Mutations in an antibody Fv directed at an IDEAL domain protein

The target was an IDEAL domain protein from Bacillaceae, and the sequence used may represent only one domain of it. Its modelled binding site took in helix, strand and loop, and mixed hydrophobic side chains with amides and charges of both signs.

Target sequence: MVKILLEYDLLIFQCCFKYTVFKFTNIDKTYYAAVVEMSDRGGEFEIIQSKVLNDLSDAKKYLLELNELNFRSDDIDELNESIHFLEE

The binder was an antibody Fv, comprising heavy and light variable domains, with this starting sequence: VH: EVQLVQSGAEVKKPGESLKISCKGSGYNVTKYALGWVRQMPGKGLEWMGMIYWSLDFIYYSEKFKVQVTISADKSISTAYLQWSSLKASDTAMYYCARESKDLPSALDYWGQGTLVTVSS VL: DIVMTQTPLSLSVTPGQPASISCRSSQSLLDSKGNTFLHWYLQKPGQSPQLLIYEASNRFSGVPDRFSGSGSGTDFTLKISRVEAEDVGVYYCMQAIQASRTFGQGTKVEIK

This is the structural model for those sequences.
């Protein structure tokens, strides 16, 4: 079973950075994937970062640290709020 | 103090490879994008591309996308600009410049430049 | 890519007189948050470029107040209220609203 927990488009420099968090559940295991894709001026999306993590808190931490390192806080405040409040 | 120190001038022949460097100090290089700018003799400034160090995300100007390779080594705070086969038309001054986060995308600190001369 | 057009390309000024440089973009440089991604640089003879004005109108640290920038959208102006000998060089505008930044052609300022 796959569930999308986050789907967010960050629009900066006329690029779209698409953030997706997936939840994967099988019989006895749950894990998460955090994926960042980029499209320049409406072109095709390309994965620029991805990570598989064992729990949601690790997925949140990964994306929040990535955003802090790479983007200005004014550009990412709404995205970071959406990440902080993700629930299973 | 923020500094960008570039490698020394180069004299090359057509067909040779070259890798020039830009070392950042006085700041955390992984928190800022770094751009490369070309200036041909007697000409204006041309933006070549940039690297976001922590994403390994490199955005090229369309003009330069297949002509050069931008890379970095985070462990020594150094970015690179590289040609696999130089042409006489690559003769130019090359600058690295840091993009500020606080001054939206402004190039606030510049390297001293690396003069590349390609003569047949 | 956004085309940046500067006028004039060359300017000869008597010391103490004002100078005005125009920069026009092929697309608006204003984002949805009200930020203007237009920056001005000066390259003095034999030197690296240096940031002069950011976001159309803000002087960078250490820039004298005789320099001022104005404009919005697609039309921008850099003014020097009284040109001094140290202001000689080439002035460039740059857009940064796209990931693919572009410079204007440059305006060479000389003293008569």

Residues are numbered sequentially along each chain, without an antibody numbering scheme. All structures, and all judgments of whether a mutation helped or hurt binding, were computed rather than measured. Each round made a mutation in the best design so far, called the reference.

In the first round, heavy K101S was evaluated for its effect on binding, and the prediction was unfavorable. The mutation replaced a long, positively charged side chain in CDR-H3 with a short, neutral one. Neither the starting design nor the variant could be placed reliably on the target, so contacts offered no explanation. Heavy Lys101 was retained.

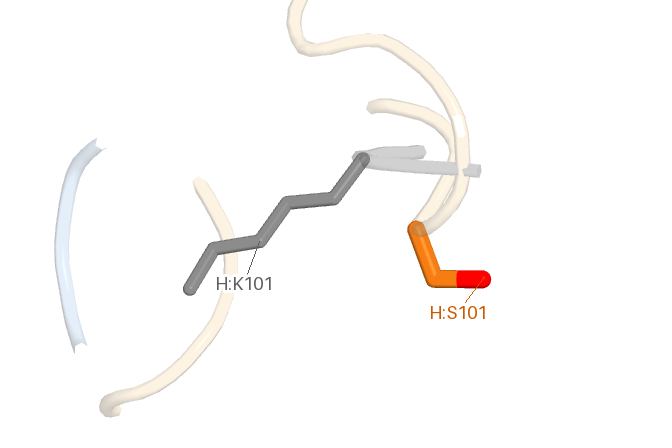
Heavy K101S is shown with the old binder laid onto the new pose, the old side chain gray and the new one orange; target residues, blue elsewhere, were too distant to draw. Here and below, any dashes link polar atoms that lie close in one sampled model; the text follows the consensus of the predictions, so the two can differ.

Heavy S54F, in CDR-H2, was predicted to weaken the interaction. A small hydroxyl side chain gave way to a bulky aromatic ring, but with both binding modes uncertain, the cost could not be traced to any target residue. The starting design remained the reference.

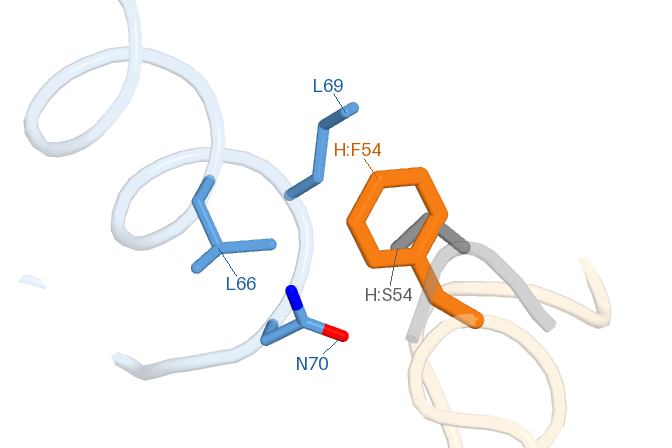
Heavy S54F is shown with target Leu66, Leu69 and Asn70.

Predicted binding for the light N35Y variant was stronger than for the reference. The complex now took on a defined arrangement, in which the new CDR-L1 tyrosine lay against target Arg72 and Asp74 and formed a hydrogen bond to the aspartate. Tyrosine offers a broader surface and a longer reach than asparagine, which probably helped anchor the loop on this charged patch. The variant became the reference.

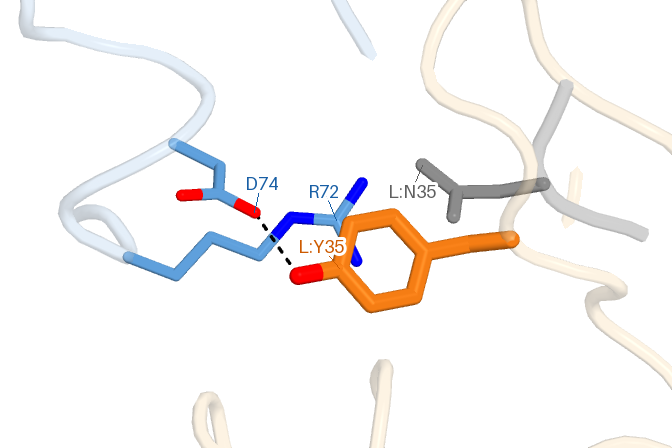
Light N35Y is shown with target Arg72 and Asp74.

When heavy T30L was evaluated, the computed verdict was favorable. In CDR-H1, the threonine had only grazed target Leu69, and the more hydrophobic leucine made similarly faint contact with Leu69 and Asn70. Elsewhere, heavy Asp56 gained a hydrogen bond to target Gln49. The local contacts explained little, so the benefit may have been indirect. Heavy Leu30 was carried forward alongside light Tyr35.

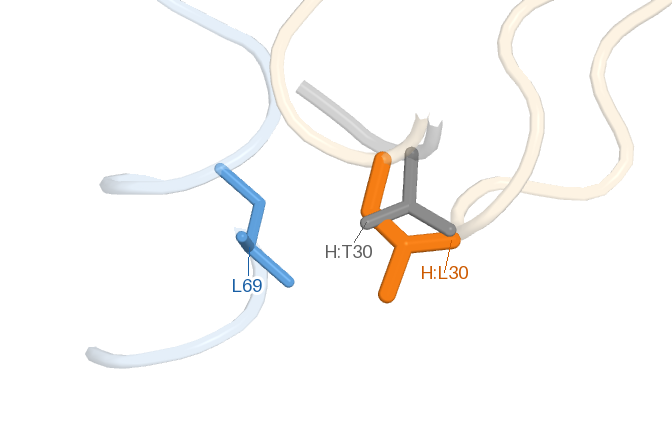
Heavy T30L is shown with target Leu69.

Heavy D102N weakened the modelled interaction and was set aside. The CDR-H3 aspartate had been just within reach of target Arg72, whereas the asparagine kept no consistent contact with the target. Since the two side chains are nearly the same size, a plausible cause was the loss of a loose electrostatic attraction to the arginine.

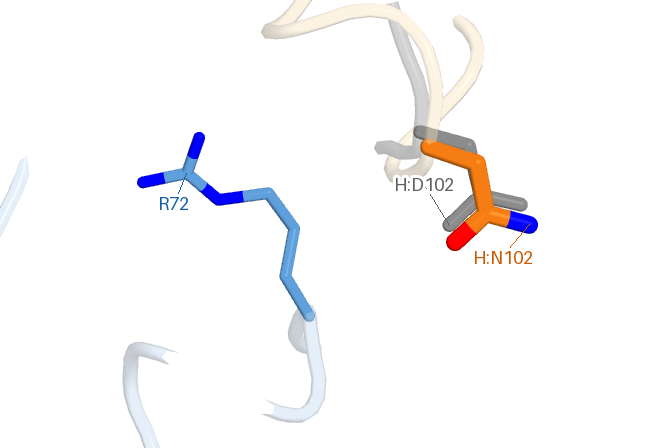
Heavy D102N is shown with target Arg72.

For heavy Y52N, expected binding strength fell below that of the reference. The CDR-H2 tyrosine had brushed target Phe13 and Asn70, and the asparagine formed a hydrogen bond to Asn70. Light Lys33 also gained a bond to the backbone of target Asp74, while heavy Asp56 lost its bond to target Gln49. The new hydrogen bonds apparently did not make up for that loss and the removal of the ring, and the tyrosine stayed.

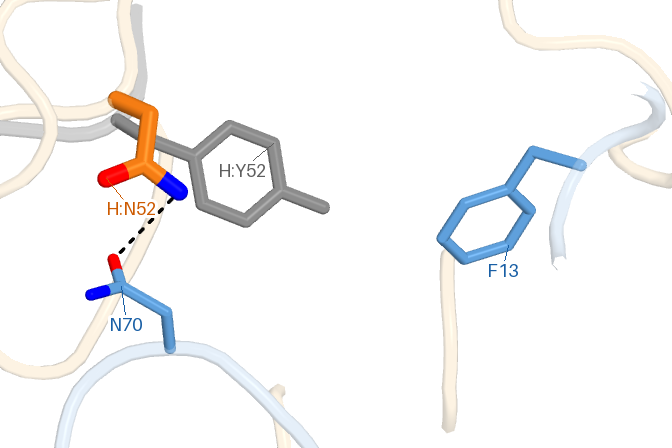
Heavy Y52N is shown with target Phe13 and Asn70.

The next round assessed light Q98W, in CDR-L3, and the prediction went against it. Glutamine had both packed against and hydrogen-bonded to target Gln14 and Arg41, whereas tryptophan kept only the packing against Gln14. Heavy Ser105 also came away from target Phe13, and light Lys33 from target Asp74. A flexible amide, able to donate and accept hydrogen bonds, seemed better suited to these polar partners than a large indole. The reference was unchanged.

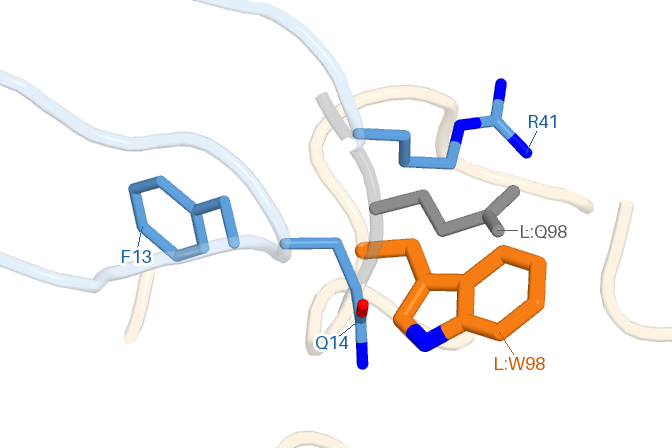
Light Q98W is shown with target Phe13, Gln14 and Arg41.

Light F37R was computed to loosen the association and was not adopted. The CDR-L1 phenylalanine had rested against target Phe13. Arginine instead formed a salt bridge with target Asp75, but brought its positive charge close to that of target Arg72. The bond from heavy Asp56 to target Gln49 disappeared, as did the packing of light Lys33 against target Asp74. Repulsion and lost contacts probably outweighed the new ion pair.

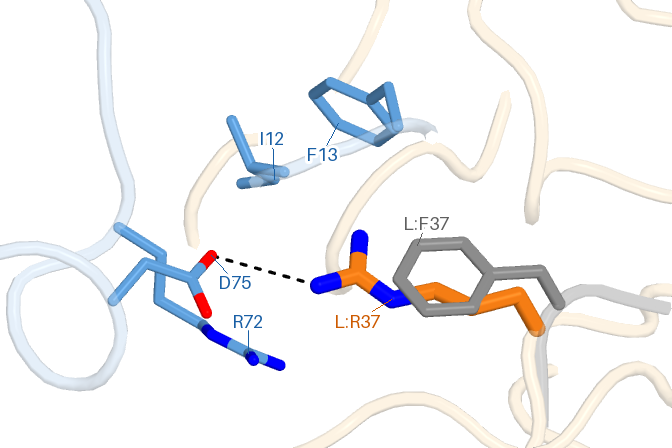
Light F37R is shown with target Ile12, Phe13, Arg72 and Asp75.

Modelled binding for heavy D102W was far weaker than for the reference. Where the aspartate had lightly touched target Arg72, tryptophan left the complex without a dependable arrangement. Like asparagine at this position it removed the negative charge, and its bulk may have accounted for the heavier penalty. The aspartate was kept.

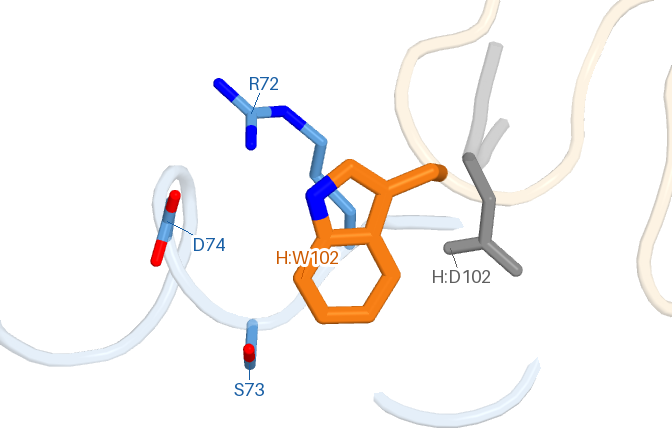
Heavy D102W is shown with target Arg72, Ser73 and Asp74.

Light R101V was examined next, with a strongly unfavorable prediction. This CDR-L3 arginine had lain against target Phe13, and with valine no reliable binding mode emerged. Arginine can meet an aromatic ring with its long aliphatic stem or its flat guanidinium group, and a short, branched side chain presumably lacked the reach. The mutation was discarded.

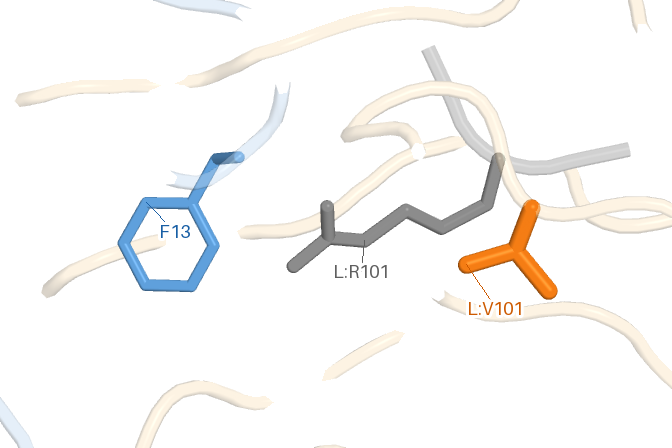
Light R101V is shown with target Phe13.

Heavy K101Y was predicted to weaken the interaction greatly. In the reference, the lysine donated a hydrogen bond to the backbone of target Glu68 and ran alongside Asn70 and Phe71. The tyrosine variant could not be positioned with confidence. Together with the earlier serine result, this suggested a need for a long, flexible chain ending in an amine, which neither a small nor an aromatic hydroxyl residue supplied. The lysine remained.

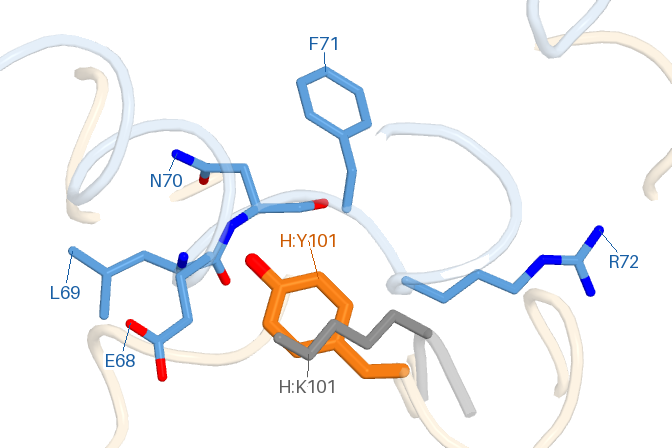
Heavy K101Y is shown laid onto the earlier design's pose, with target Glu68, Leu69, Asn70, Phe71 and Arg72.

Computed binding strength for heavy F57Y lay far below that of the reference. The CDR-H2 phenylalanine had packed against target Met38. Tyrosine kept that contact and added target Ile48, while light Gln98 lost its packing against target Gln14. Placing a hydroxyl among nonpolar side chains may have carried a desolvation cost, although the contacts did not fully explain so large a decline. The phenylalanine was retained.

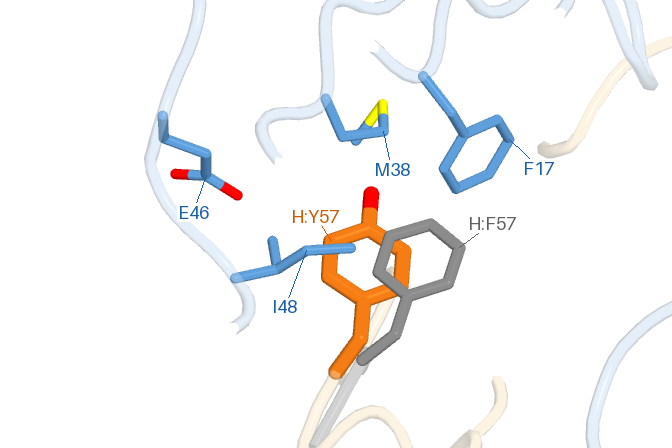
Heavy F57Y is shown with target Phe17, Met38, Glu46 and Ile48.

Heavy P104S was evaluated in the following round, and the prediction was strongly favorable. The CDR-H3 proline had only skimmed target Arg72, whereas serine formed a hydrogen bond with it. Heavy Leu55 gained packing against target Phe71, and heavy Lys101 moved its hydrogen bond from the backbone of target Glu68 to that of Leu69. Packing was lost between heavy Ser105 and target Phe13, and between light Lys33 and target Asp74. Besides supplying a polar partner for the arginine, removal of the proline ring may have let the loop settle more comfortably. This variant became the reference.

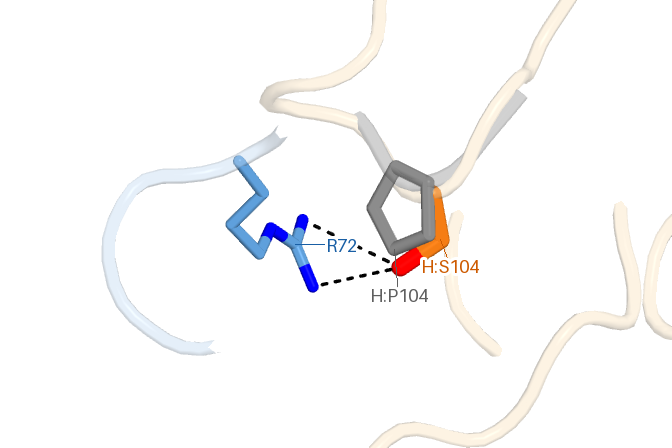
Heavy P104S is shown with target Arg72.

Heavy L30N weakened the predicted interaction relative to this new reference. Leucine and asparagine both made only glancing contact with target Leu69 and Asn70, and the differences lay elsewhere. Heavy Leu55 gained packing against target Gln49, and heavy Phe57 against target Ile48. Heavy Lys101 switched back from the backbone of target Leu69 to that of Glu68, and heavy Asp56 lost its hydrogen bond to target Gln49. That bond had first appeared when leucine replaced threonine, which supported an indirect role for heavy Leu30. The leucine stayed.

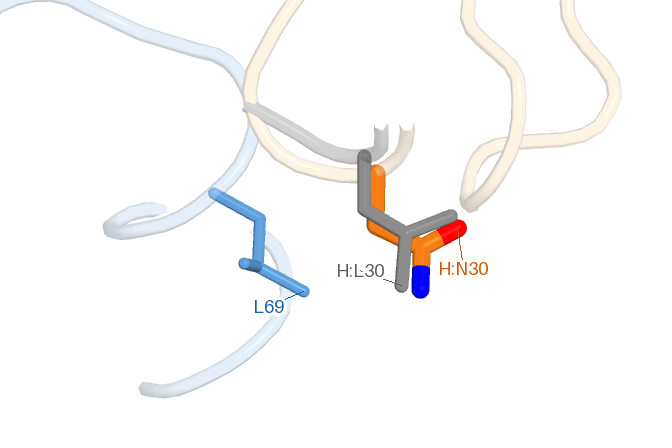
Heavy L30N is shown with target Leu69.

Binding by the heavy S54Y variant was expected to be much weaker than by the reference. The serine had hydrogen-bonded to target Asn70 and, through its own backbone, to target Gln49. With tyrosine, the binding mode became uncertain. Phenylalanine had also fared worse here, so the position probably had little room for an aromatic ring. The serine was kept.

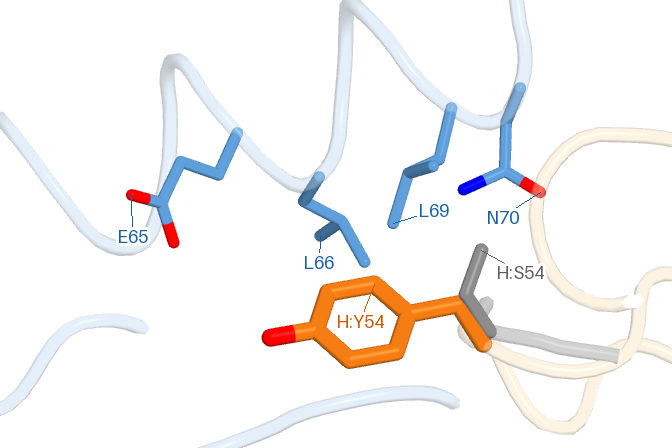
Heavy S54Y is shown with target Glu65, Leu66, Leu69 and Asn70.

On evaluation of heavy L55D, the computed verdict was strongly unfavorable. This CDR-H2 leucine had nestled among target Ile48, Leu66, Asn70 and Phe71, with its backbone hydrogen-bonded to target Gln49. The aspartate variant gave no trustworthy model of the complex. A short, charged side chain would fill this largely hydrophobic patch poorly and be costly to strip of water, which likely explained the result. The reference stood.

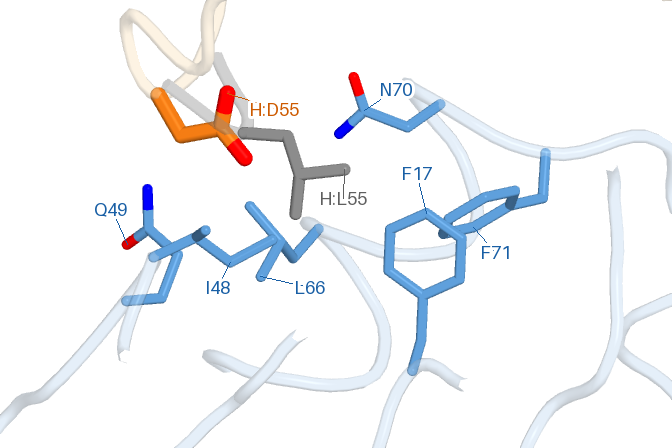
Heavy L55D is shown laid onto the earlier design's pose, with target Phe17, Ile48, Gln49, Leu66, Asn70 and Phe71.

The best design overall combined light N35Y, heavy T30L and heavy P104S. It was predicted to bind far better than the starting design, and its interface was modelled with confidence.

Its sequence was: VH: EVQLVQSGAEVKKPGESLKISCKGSGYNVLKYALGWVRQMPGKGLEWMGMIYWSLDFIYYSEKFKVQVTISADKSISTAYLQWSSLKASDTAMYYCARESKDLSSALDYWGQGTLVTVSS VL: DIVMTQTPLSLSVTPGQPASISCRSSQSLLDSKGYTFLHWYLQKPGQSPQLLIYEASNRFSGVPDRFSGSGSGTDFTLKISRVEAEDVGVYYCMQAIQASRTFGQGTKVEIK

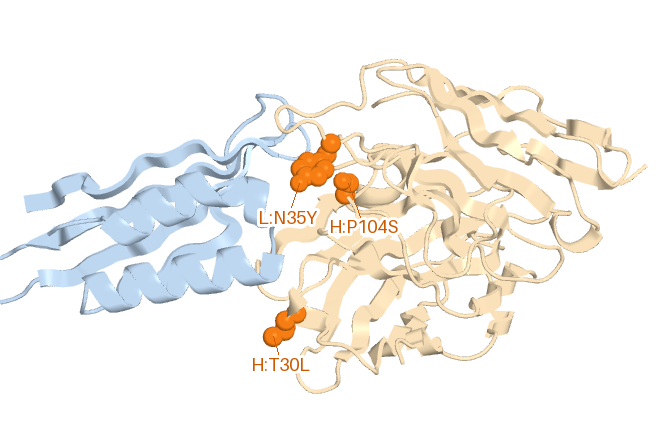
The whole final complex is shown with the target pale blue, the binder pale orange and the side chains that differ from the start as orange spheres.

Taken together, the predictions favored a binder that surrounded target Arg72 with polar and aromatic partners. Light Tyr35 lay against it while bonding to target Asp74, heavy Ser104 and the backbones of heavy Lys101 and Asp102 hydrogen-bonded to it, and light Glu55 supplied a salt bridge. Within CDR-H3, the preferred side chains were a long, flexible cation at 101, a small acid at 102 and a small hydroxyl residue at 104.

On the hydrophobic part of the site, the predictions favored nonpolar side chains, with heavy Leu55 against target Ile48, Leu66 and Phe71, and heavy Phe57 against target Phe17 and Met38. Beside them, aromatic heavy Tyr52 and compact heavy Ser54 met target Asn70, heavy Asp56 bonded to target Gln49, and heavy Leu30 appeared to help from the rim. Target Phe13 was best served by keeping light Phe37 and Arg101, and target Gln14 by the amide of light Gln98. Heavy Tyr59 and light Asp1 engaged target Arg41, although neither was varied.

The changes to avoid, by these predictions, were aromatic bulk at heavy 54, 101 and 102 or light 98, added charge or polarity at heavy 30, 55 and 57 or light 37, shorter side chains at heavy 52 and 101 or light 101, and loss of the charge at heavy 102. A new hydrogen bond or salt bridge was not enough when it came at the expense of an aromatic ring already at the interface.